User: I have an antibody Fv designed against a protein adenylyltransferase. How does it sit on its target?

Target: MTNLLESQREAIAKACSQHGVRRLDVFGSALRDDFHPEESDVDLLVEFALMDGYARVDAYFGLLEDLRDILGRKVDLVIAGAVKNRYIVRDIEKTKQILYAA

Starting design: VH: QVQLQQSGPRLVRPSQTLSLTCAISGDSVDANYSIWSWIRQSPSRGLEWLGRTVYLLIWSDDYAVSVKSRITVNPDTSRNQFTLQLNSVTPEDTALYYCARVYFLPSELILYFDYWGQGTLVTVSS VL: QSALTQPASVSGSPGQSITISCTGTSSDVGNGKGVSWYQQHPDKAPKVLLYEVSRRASGVSSRFSGSKSGNTASLTISGLQAEDQADYHCSSFVGGLRWVFGGGTKLTVL

The two are predicted to dock like this:
Amino acid sequence: MTNLLESQREAIAKACSQHGVRRLDVFGSALRDDFHPEESDVDLLVEFALMDGYARVDAYFGLLEDLRDILGRKVDLVIAGAVKNRYIVRDIEKTKQILYAA
Amino acid sequence: QVQLQQSGPRLVRPSQTLSLTCAISGDSVDANYSIWSWIRQSPSRGLEWLGRTVYLLIWSDDYAVSVKSRITVNPDTSRNQFTLQLNSVTPEDTALYYCARVYFLPSELILYFDYWGQGTLVTVSS
Amino acid sequence: QSALTQPASVSGSPGQSITISCTGTSSDVGNGKGVSWYQQHPDKAPKVLLYEVSRRASGVSSRFSGSKSGNTASLTISGLQAEDQADYHCSSFVGGLRWVFGGGTKLTVL
């Protein structure tokens, strides 16, 4: 967990609560030694509470916009279950760290 | 290579339903982050976005306010296509209709129409 | 009638630069979420030139550039060429995977 993500935990939690997020995890380069705090993208995995399709689109883009503002960089916001490659899914599940749970 | 092939009638009577189909090759209608839209073009209004469907692990559709009461965009995963239905048409619905894709990558936020169908000119007339 | 306002036509001579404006509101062009520009030759579908205001799509000449100030986006074509004669459309992403378009501009190369 990087200092960037830790310093912003409260802001991230507020954005997650506002957009109906059940769980948000970090994975990928933000957990590795080669993370560049000024330049690296942040890979996040999101699980939303039960909602209809209209609400899902607004929640996704609203959260993405808020997270980009909070973190000051590109965010790769991946919906849990969207990744189909089994090797990638297993790697994410083994390496992810929780940022928020409702 | 993504290709969009349109089909449907070229003449529709007023008060009837305009139905068009867009067949997809090189992508899947239920691919995550591929957004499937209908756009029309007329001399008086230029290009007009009408609506779209997208699969984000749940289907989502939304439409332009101007047509929201009359329009439906439906995916068909078995045929890998999506359709436009526009009810209660009038001569003002006469236009060149396009289907188009937006491919969205979260990290890149790429939100433009990258592949278009060939266009279908639909005339609404008695 | 279009959500975004473009001039109906512009013209220029070969080698000159021209600029096409696209004016909206704080809810679209001014919302920071992205403006795109499309070129359309007769009897063809539109083709993307720019996205995110100023980023060129793959294969698009550096003669095409974009900018935005407040609620107005601009497309500039430098070194104008005969094949640039076409219709040009702006669009804005308005959030929620919804879009609005301008009325279009016919560019004539004299």

Reply: It covers a helical face and the neighbouring strand and loop. Numbering is sequential along each chain; antibody residues carry VH or VL, and unprefixed ones are the target's. VH Leu56, VH Leu57 and VH Ile58 of CDR-H2 lie around Arg56 and Ile79. VH Phe104, VH Leu109 and VL Leu97 gather around Phe61, while salt bridges join VL Lys33 to Glu65 and VH Glu108 to Lys74.

Every structure and binding outcome here comes from computation, with no experiment behind it. Each mutant is compared with its parent, the best design so far.

User: What does VH L56D do?

Reply: VH Leu56 rests against Ile79, and its backbone hydrogen-bonds to Arg56. The mutant comes out far behind in the prediction. It has no reliable pose, plausibly because a carboxylate is costly to bury beside hydrophobic Ile79.

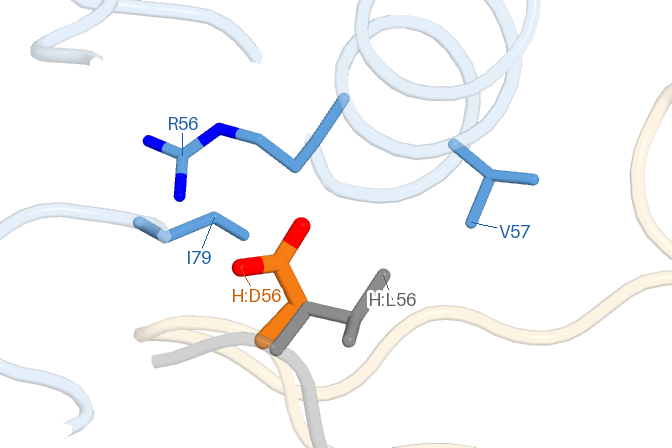
VH L56D laid onto the parent's pose near Arg56, Val57 and Ile79, with the old side chain gray, the new one orange and target residues blue. Dashes in these pictures mark polar contacts in a single prediction; only those that persist from model to model count as bonds in the text.

User: And VH P106I?

Reply: This CDR-H3 proline only grazes Tyr60, Leu64 and the strand from Val75 to Leu77. Isoleucine is predicted to be severely damaging, leaving no dependable placement for the antibody. Proline restricts the backbone, so its job may be to shape the loop.

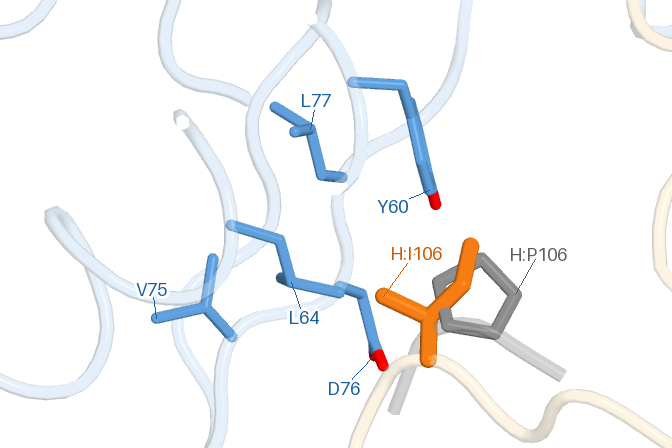
VH P106I beside Tyr60, Leu64 and Val75 to Leu77.

User: What about VL K33S?

Reply: VL Lys33, in CDR-L1, lies against Glu65 and forms a salt bridge with it. The modelled interface deteriorates sharply, and no convincing pose emerges. Short, uncharged serine presumably cannot replace that pairing.

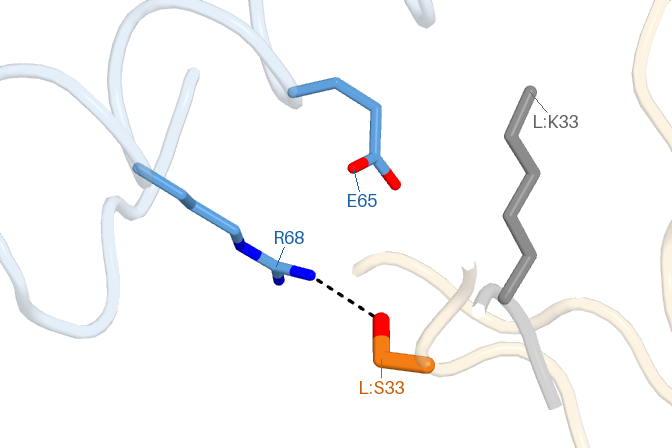
VL K33S with Glu65 and Arg68.

User: How does VH L57V fare?

Reply: VH Leu57 covers Ile79, Gly81 and Ala82. Valine comes out ahead in the prediction, and this mutant becomes the parent. It keeps those partners, while VH Leu56 gains packing against Arg56 and Val57, and VH Asp30 pairs with Lys84. VL Arg55 no longer sits close to the like-charged Lys74, though contacts with Asp52 and Asp76 are lost. The smaller side chain may let the loop settle more snugly.

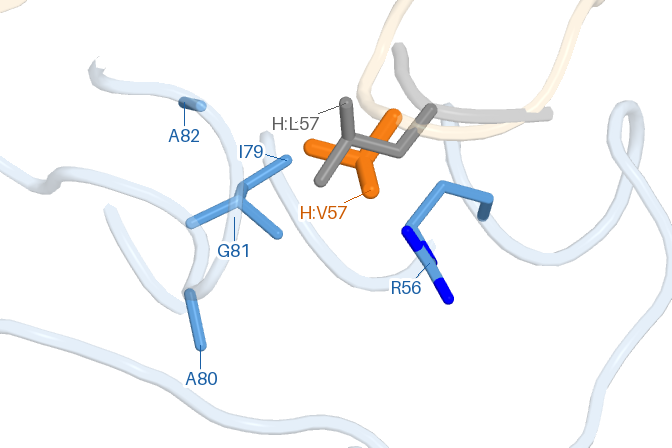
VH L57V near Ile79, Gly81 and Ala82.

User: What happens with VH N32D?

Reply: VH Asn32, in CDR-H1, touches Ala82 and hydrogen-bonds to its backbone. The substitution is predicted to be deleterious. Aspartate still touches Ala82, but the hydrogen bond goes, as does the bridge from VH Asp30 to Lys84. A negative charge may be unwelcome so near the target's backbone.

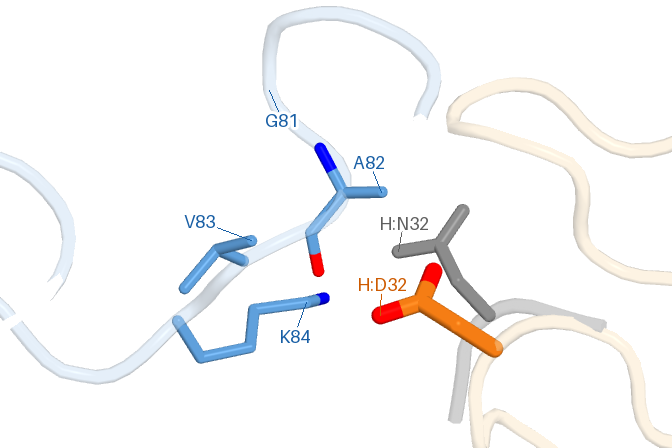
VH N32D beside the stretch from Gly81 to Lys84.

User: And VH P106L?

Reply: In this parent the proline lightly brushes Tyr60, Leu64, Arg68 and Val75. Leucine falls far behind in the prediction, with no trustworthy pose. As with isoleucine, a larger hydrophobic group apparently cannot stand in for the ring.

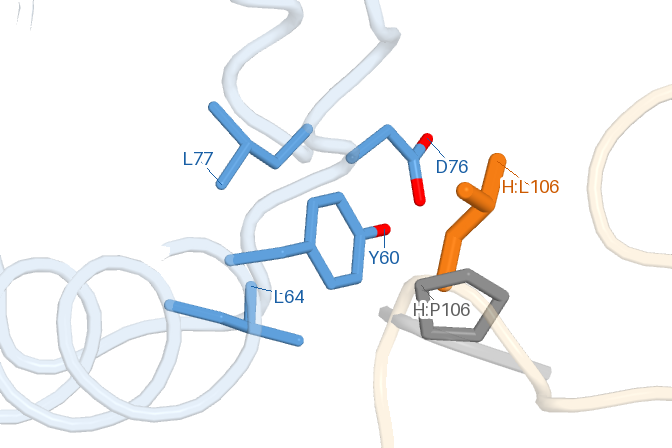
VH P106L with Tyr60, Leu64, Asp76 and Leu77.

User: What does VL G96R do?

Reply: VL Gly96, in CDR-L3, makes only glancing contact with Val57 and Asp58. The modelled interface improves, so the substitution is carried forward. Arginine forms a salt bridge with Asp58 and a hydrogen bond to Tyr54, packing against both, and VH Ile58 regains Asp52. The likely benefit is a long, positive side chain reaching an acid that glycine leaves unused.

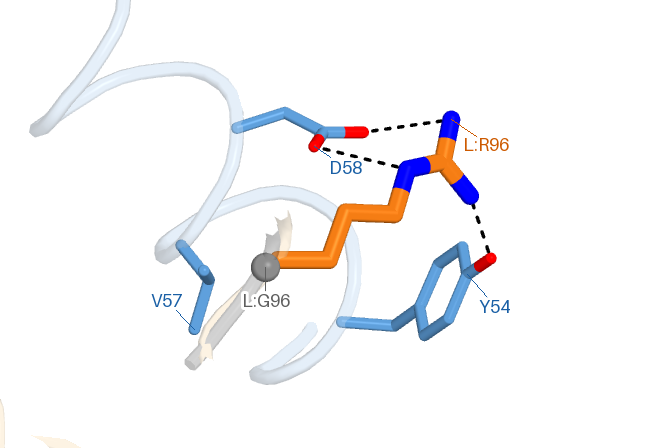
VL G96R near Tyr54, Val57 and Asp58.

User: How about VH I58D?

Reply: VH Ile58 sits against Asp52, Gly53 and Arg56. Aspartate is predicted to be strongly deleterious. It scarcely reaches Arg56, and VH Leu56 loses its hydrogen bond and packing there. Lost nonpolar surface and repulsion from Asp52 could outweigh any attraction to the arginine.

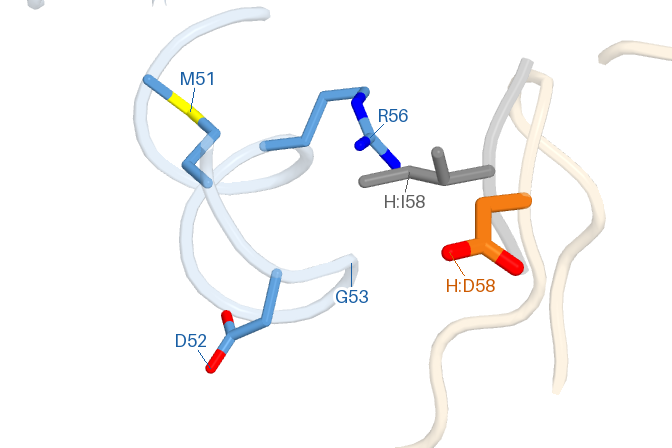
VH I58D with Asp52, Gly53 and Arg56.

User: And VH R52G?

Reply: VH Arg52, in CDR-H2, only skims Val57. This mutant lands far behind the parent in the prediction. Glycine makes no lasting contact, VH Leu56 loses packing against Arg56 and Val57, and VH Leu109 loses Arg68. The arginine may support the surrounding loops, or glycine may leave CDR-H2 too flexible.

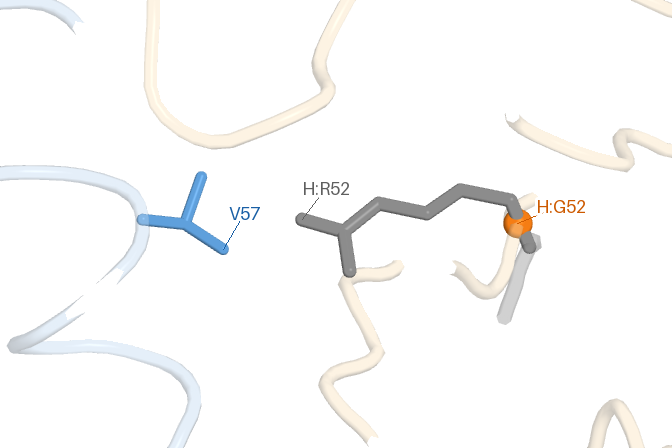
VH R52G near Val57.

User: What about VH W59M?

Reply: This CDR-H2 tryptophan has just a faint contact with Gly53. Methionine is predicted to be highly damaging, and no reliable pose is found. Target contacts do not explain this; perhaps the large ring braces the antibody's own loop.

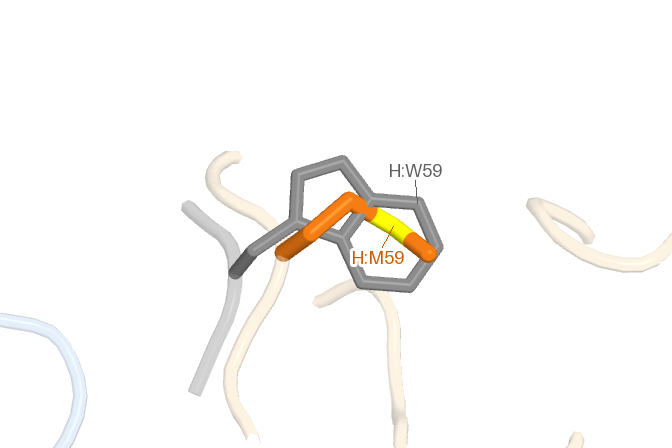
VH W59M, with no target residue close enough to draw.

User: How does VH L109D fare?

Reply: VH Leu109, in CDR-H3, leans on Leu64 and Arg68 in this parent. The modelled interface deteriorates greatly. Aspartate does form a salt bridge with Arg68, whose backbone partner switches from VH Ser107 to VH Pro106, but VH Leu56 loses packing. The new charge pair apparently cannot repay the lost hydrophobic contact.

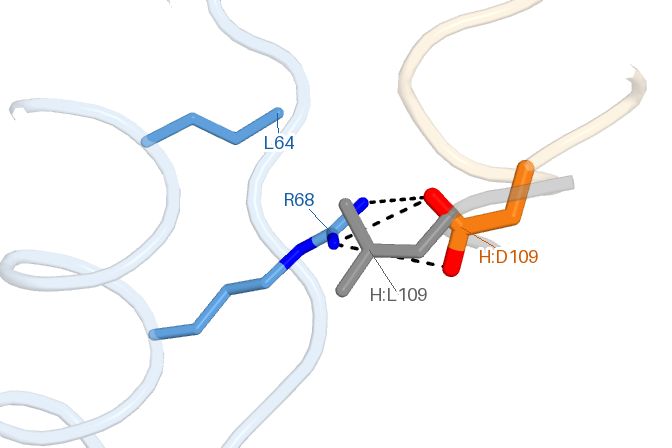
VH L109D beside Leu64 and Arg68.

User: What happens with VL F93R?

Reply: VL Phe93, in CDR-L3, has no consistent contact with the target. Arginine is predicted to be advantageous and joins the parent. It merely brushes Phe61, but VL Arg96 gives up Tyr54, gaining packing against Phe61 and a salt bridge with Glu65. The benefit therefore seems indirect, arising from a repositioned neighbour.

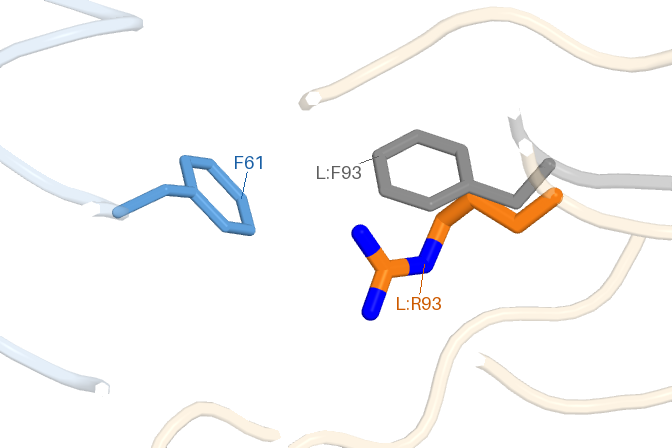
VL F93R near Phe61.

User: And VH N32L?

Reply: VH Asn32 still touches Ala82 and bonds to its backbone. Leucine is predicted to be neutral, so the parent stays. It keeps the contact without the hydrogen bond, while VH Tyr33 shifts its own bond from the backbone of Ile79 to that of Leu77. The asparagine's bond thus looks dispensable, which points to charge as aspartate's problem here.

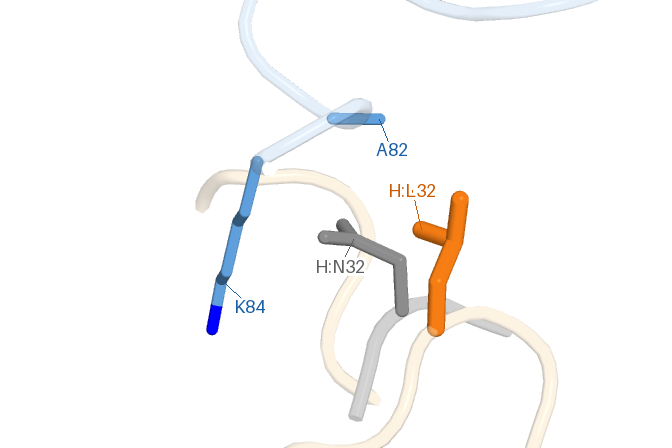
VH N32L with Ala82 and Lys84.

User: What does VH D30Q do?

Reply: In this parent VH Asp30, in CDR-H1, hardly reaches Lys84. The mutant comes out level in the prediction and is not kept. Glutamine holds no steady contact, suggesting that this edge position contributes little.

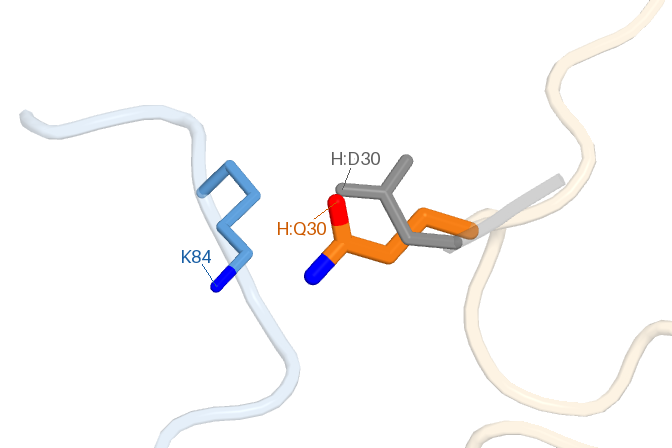
VH D30Q near Lys84.

User: How about VH L109Q?

Reply: VH Leu109 now nestles among Phe61, Leu64 and Arg68. Glutamine comes out behind in the prediction. It only grazes Leu64 and Arg68, and VL Arg96 loses its salt bridge with Asp58. A polar amide probably suits this greasy patch poorly, despite its similar size.

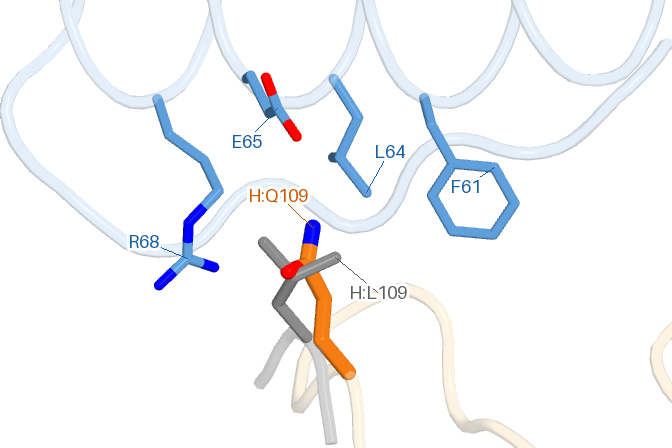
VH L109Q among Phe61, Leu64, Glu65 and Arg68.

User: And VH I58W?

Reply: VH Ile58 contacts Asp52, Gly53 and Arg56. Tryptophan is predicted to be damaging. Of those partners it keeps only Arg56, and although contacts appear elsewhere, VH Leu56 again loses its hydrogen bond and packing with that arginine. Taken with aspartate, this suggests a need for a compact hydrophobic residue.

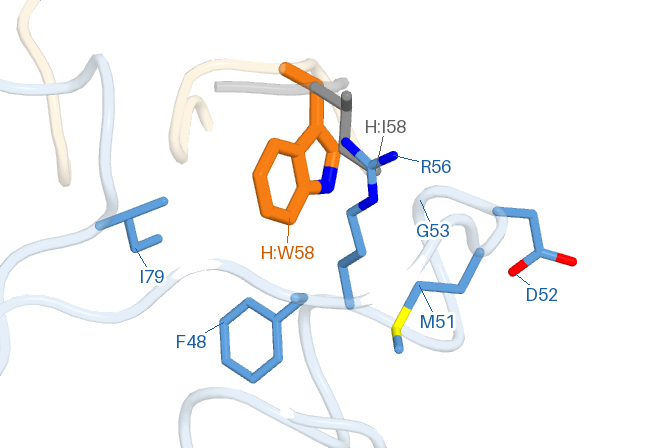
VH I58W near Asp52, Gly53, Arg56 and Ile79.

User: What about VH L109P?

Reply: The parent's leucine touches Phe61, Leu64 and Arg68. With proline, the modelled interface deteriorates badly. Leu64 and Arg68 stay in contact, but Phe61 does not. That alone hardly explains so large a drop; proline may also strain the CDR-H3 backbone.

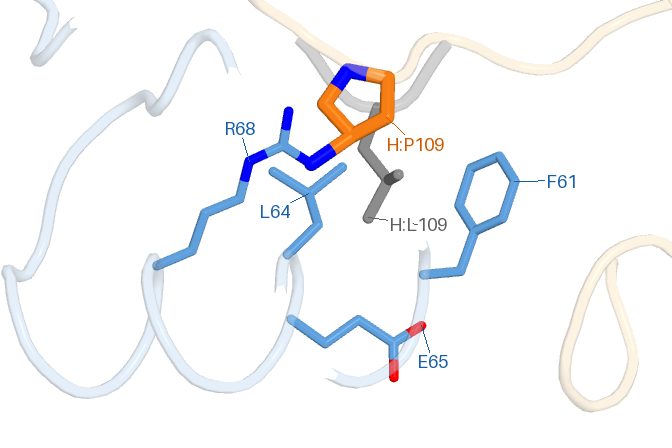
VH L109P among Phe61, Leu64, Glu65 and Arg68.

User: How does VH E108D fare?

Reply: VH Glu108, in CDR-H3, lies against Lys74 in a salt bridge. Aspartate is predicted to be tolerated, with no clear gain, so the parent is unchanged. Both interactions survive, though VH Leu109 loses Leu64. Either length of acid seems able to reach the lysine.

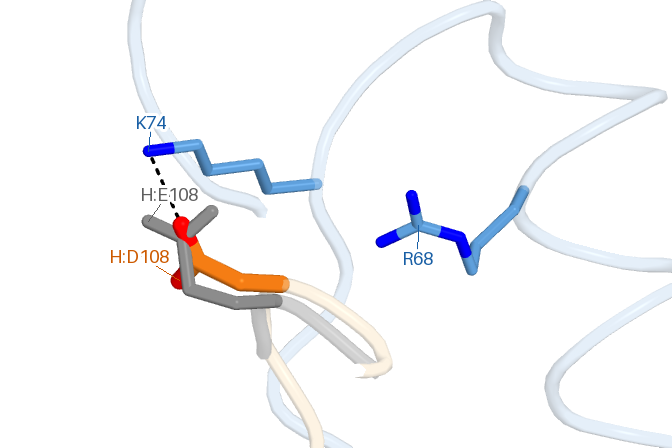
VH E108D with Arg68 and Lys74.

User: Which design is best overall?

Reply: The one combining VH L57V + VL G96R + VL F93R. It comes out far ahead of the start in the prediction, with moderate confidence in its modelled interface.

Its sequence: VH: QVQLQQSGPRLVRPSQTLSLTCAISGDSVDANYSIWSWIRQSPSRGLEWLGRTVYLVIWSDDYAVSVKSRITVNPDTSRNQFTLQLNSVTPEDTALYYCARVYFLPSELILYFDYWGQGTLVTVSS VL: QSALTQPASVSGSPGQSITISCTGTSSDVGNGKGVSWYQQHPDKAPKVLLYEVSRRASGVSSRFSGSKSGNTASLTISGLQAEDQADYHCSSRVGRLRWVFGGGTKLTVL

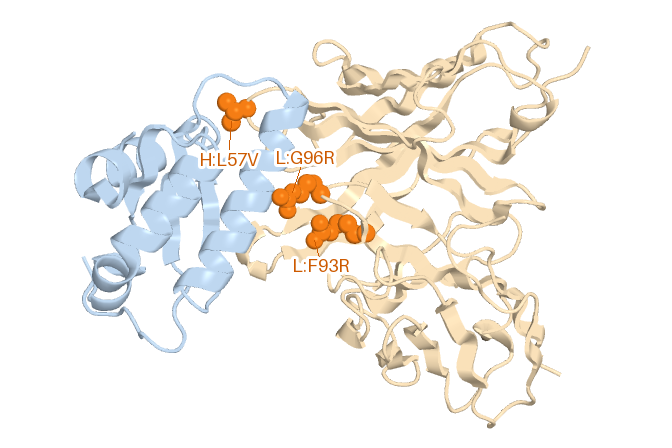
The whole final complex, with the target pale blue, the antibody pale orange and the side chains of VH L57V + VL G96R + VL F93R as orange spheres.

User: What does this target want from a binder?

Reply: The predictions favor hydrophobic contacts flanked by complementary charges. VH Leu56, VH Val57 and VH Ile58 supply modestly sized nonpolar side chains around Arg56 and Ile79, while VH Phe104, VH Leu109 and VL Leu97 surround Phe61. Positive VL Lys33 and VL Arg96 meet the acidic Glu65, with the latter also reaching Asp58, apparently helped by VL Arg93. Either acid at VH 108 pairs with Lys74.

They also favor keeping VH Arg52, VH Trp59 and VH Pro106, which touch little but may shape the loops. VH 30 accepts glutamine and VH 32 leucine. They disfavor aspartate at VH 32, 56, 58 or 109, a bulky ring at VH 58, glutamine or proline at VH 109, and giving up the lysine at VL 33.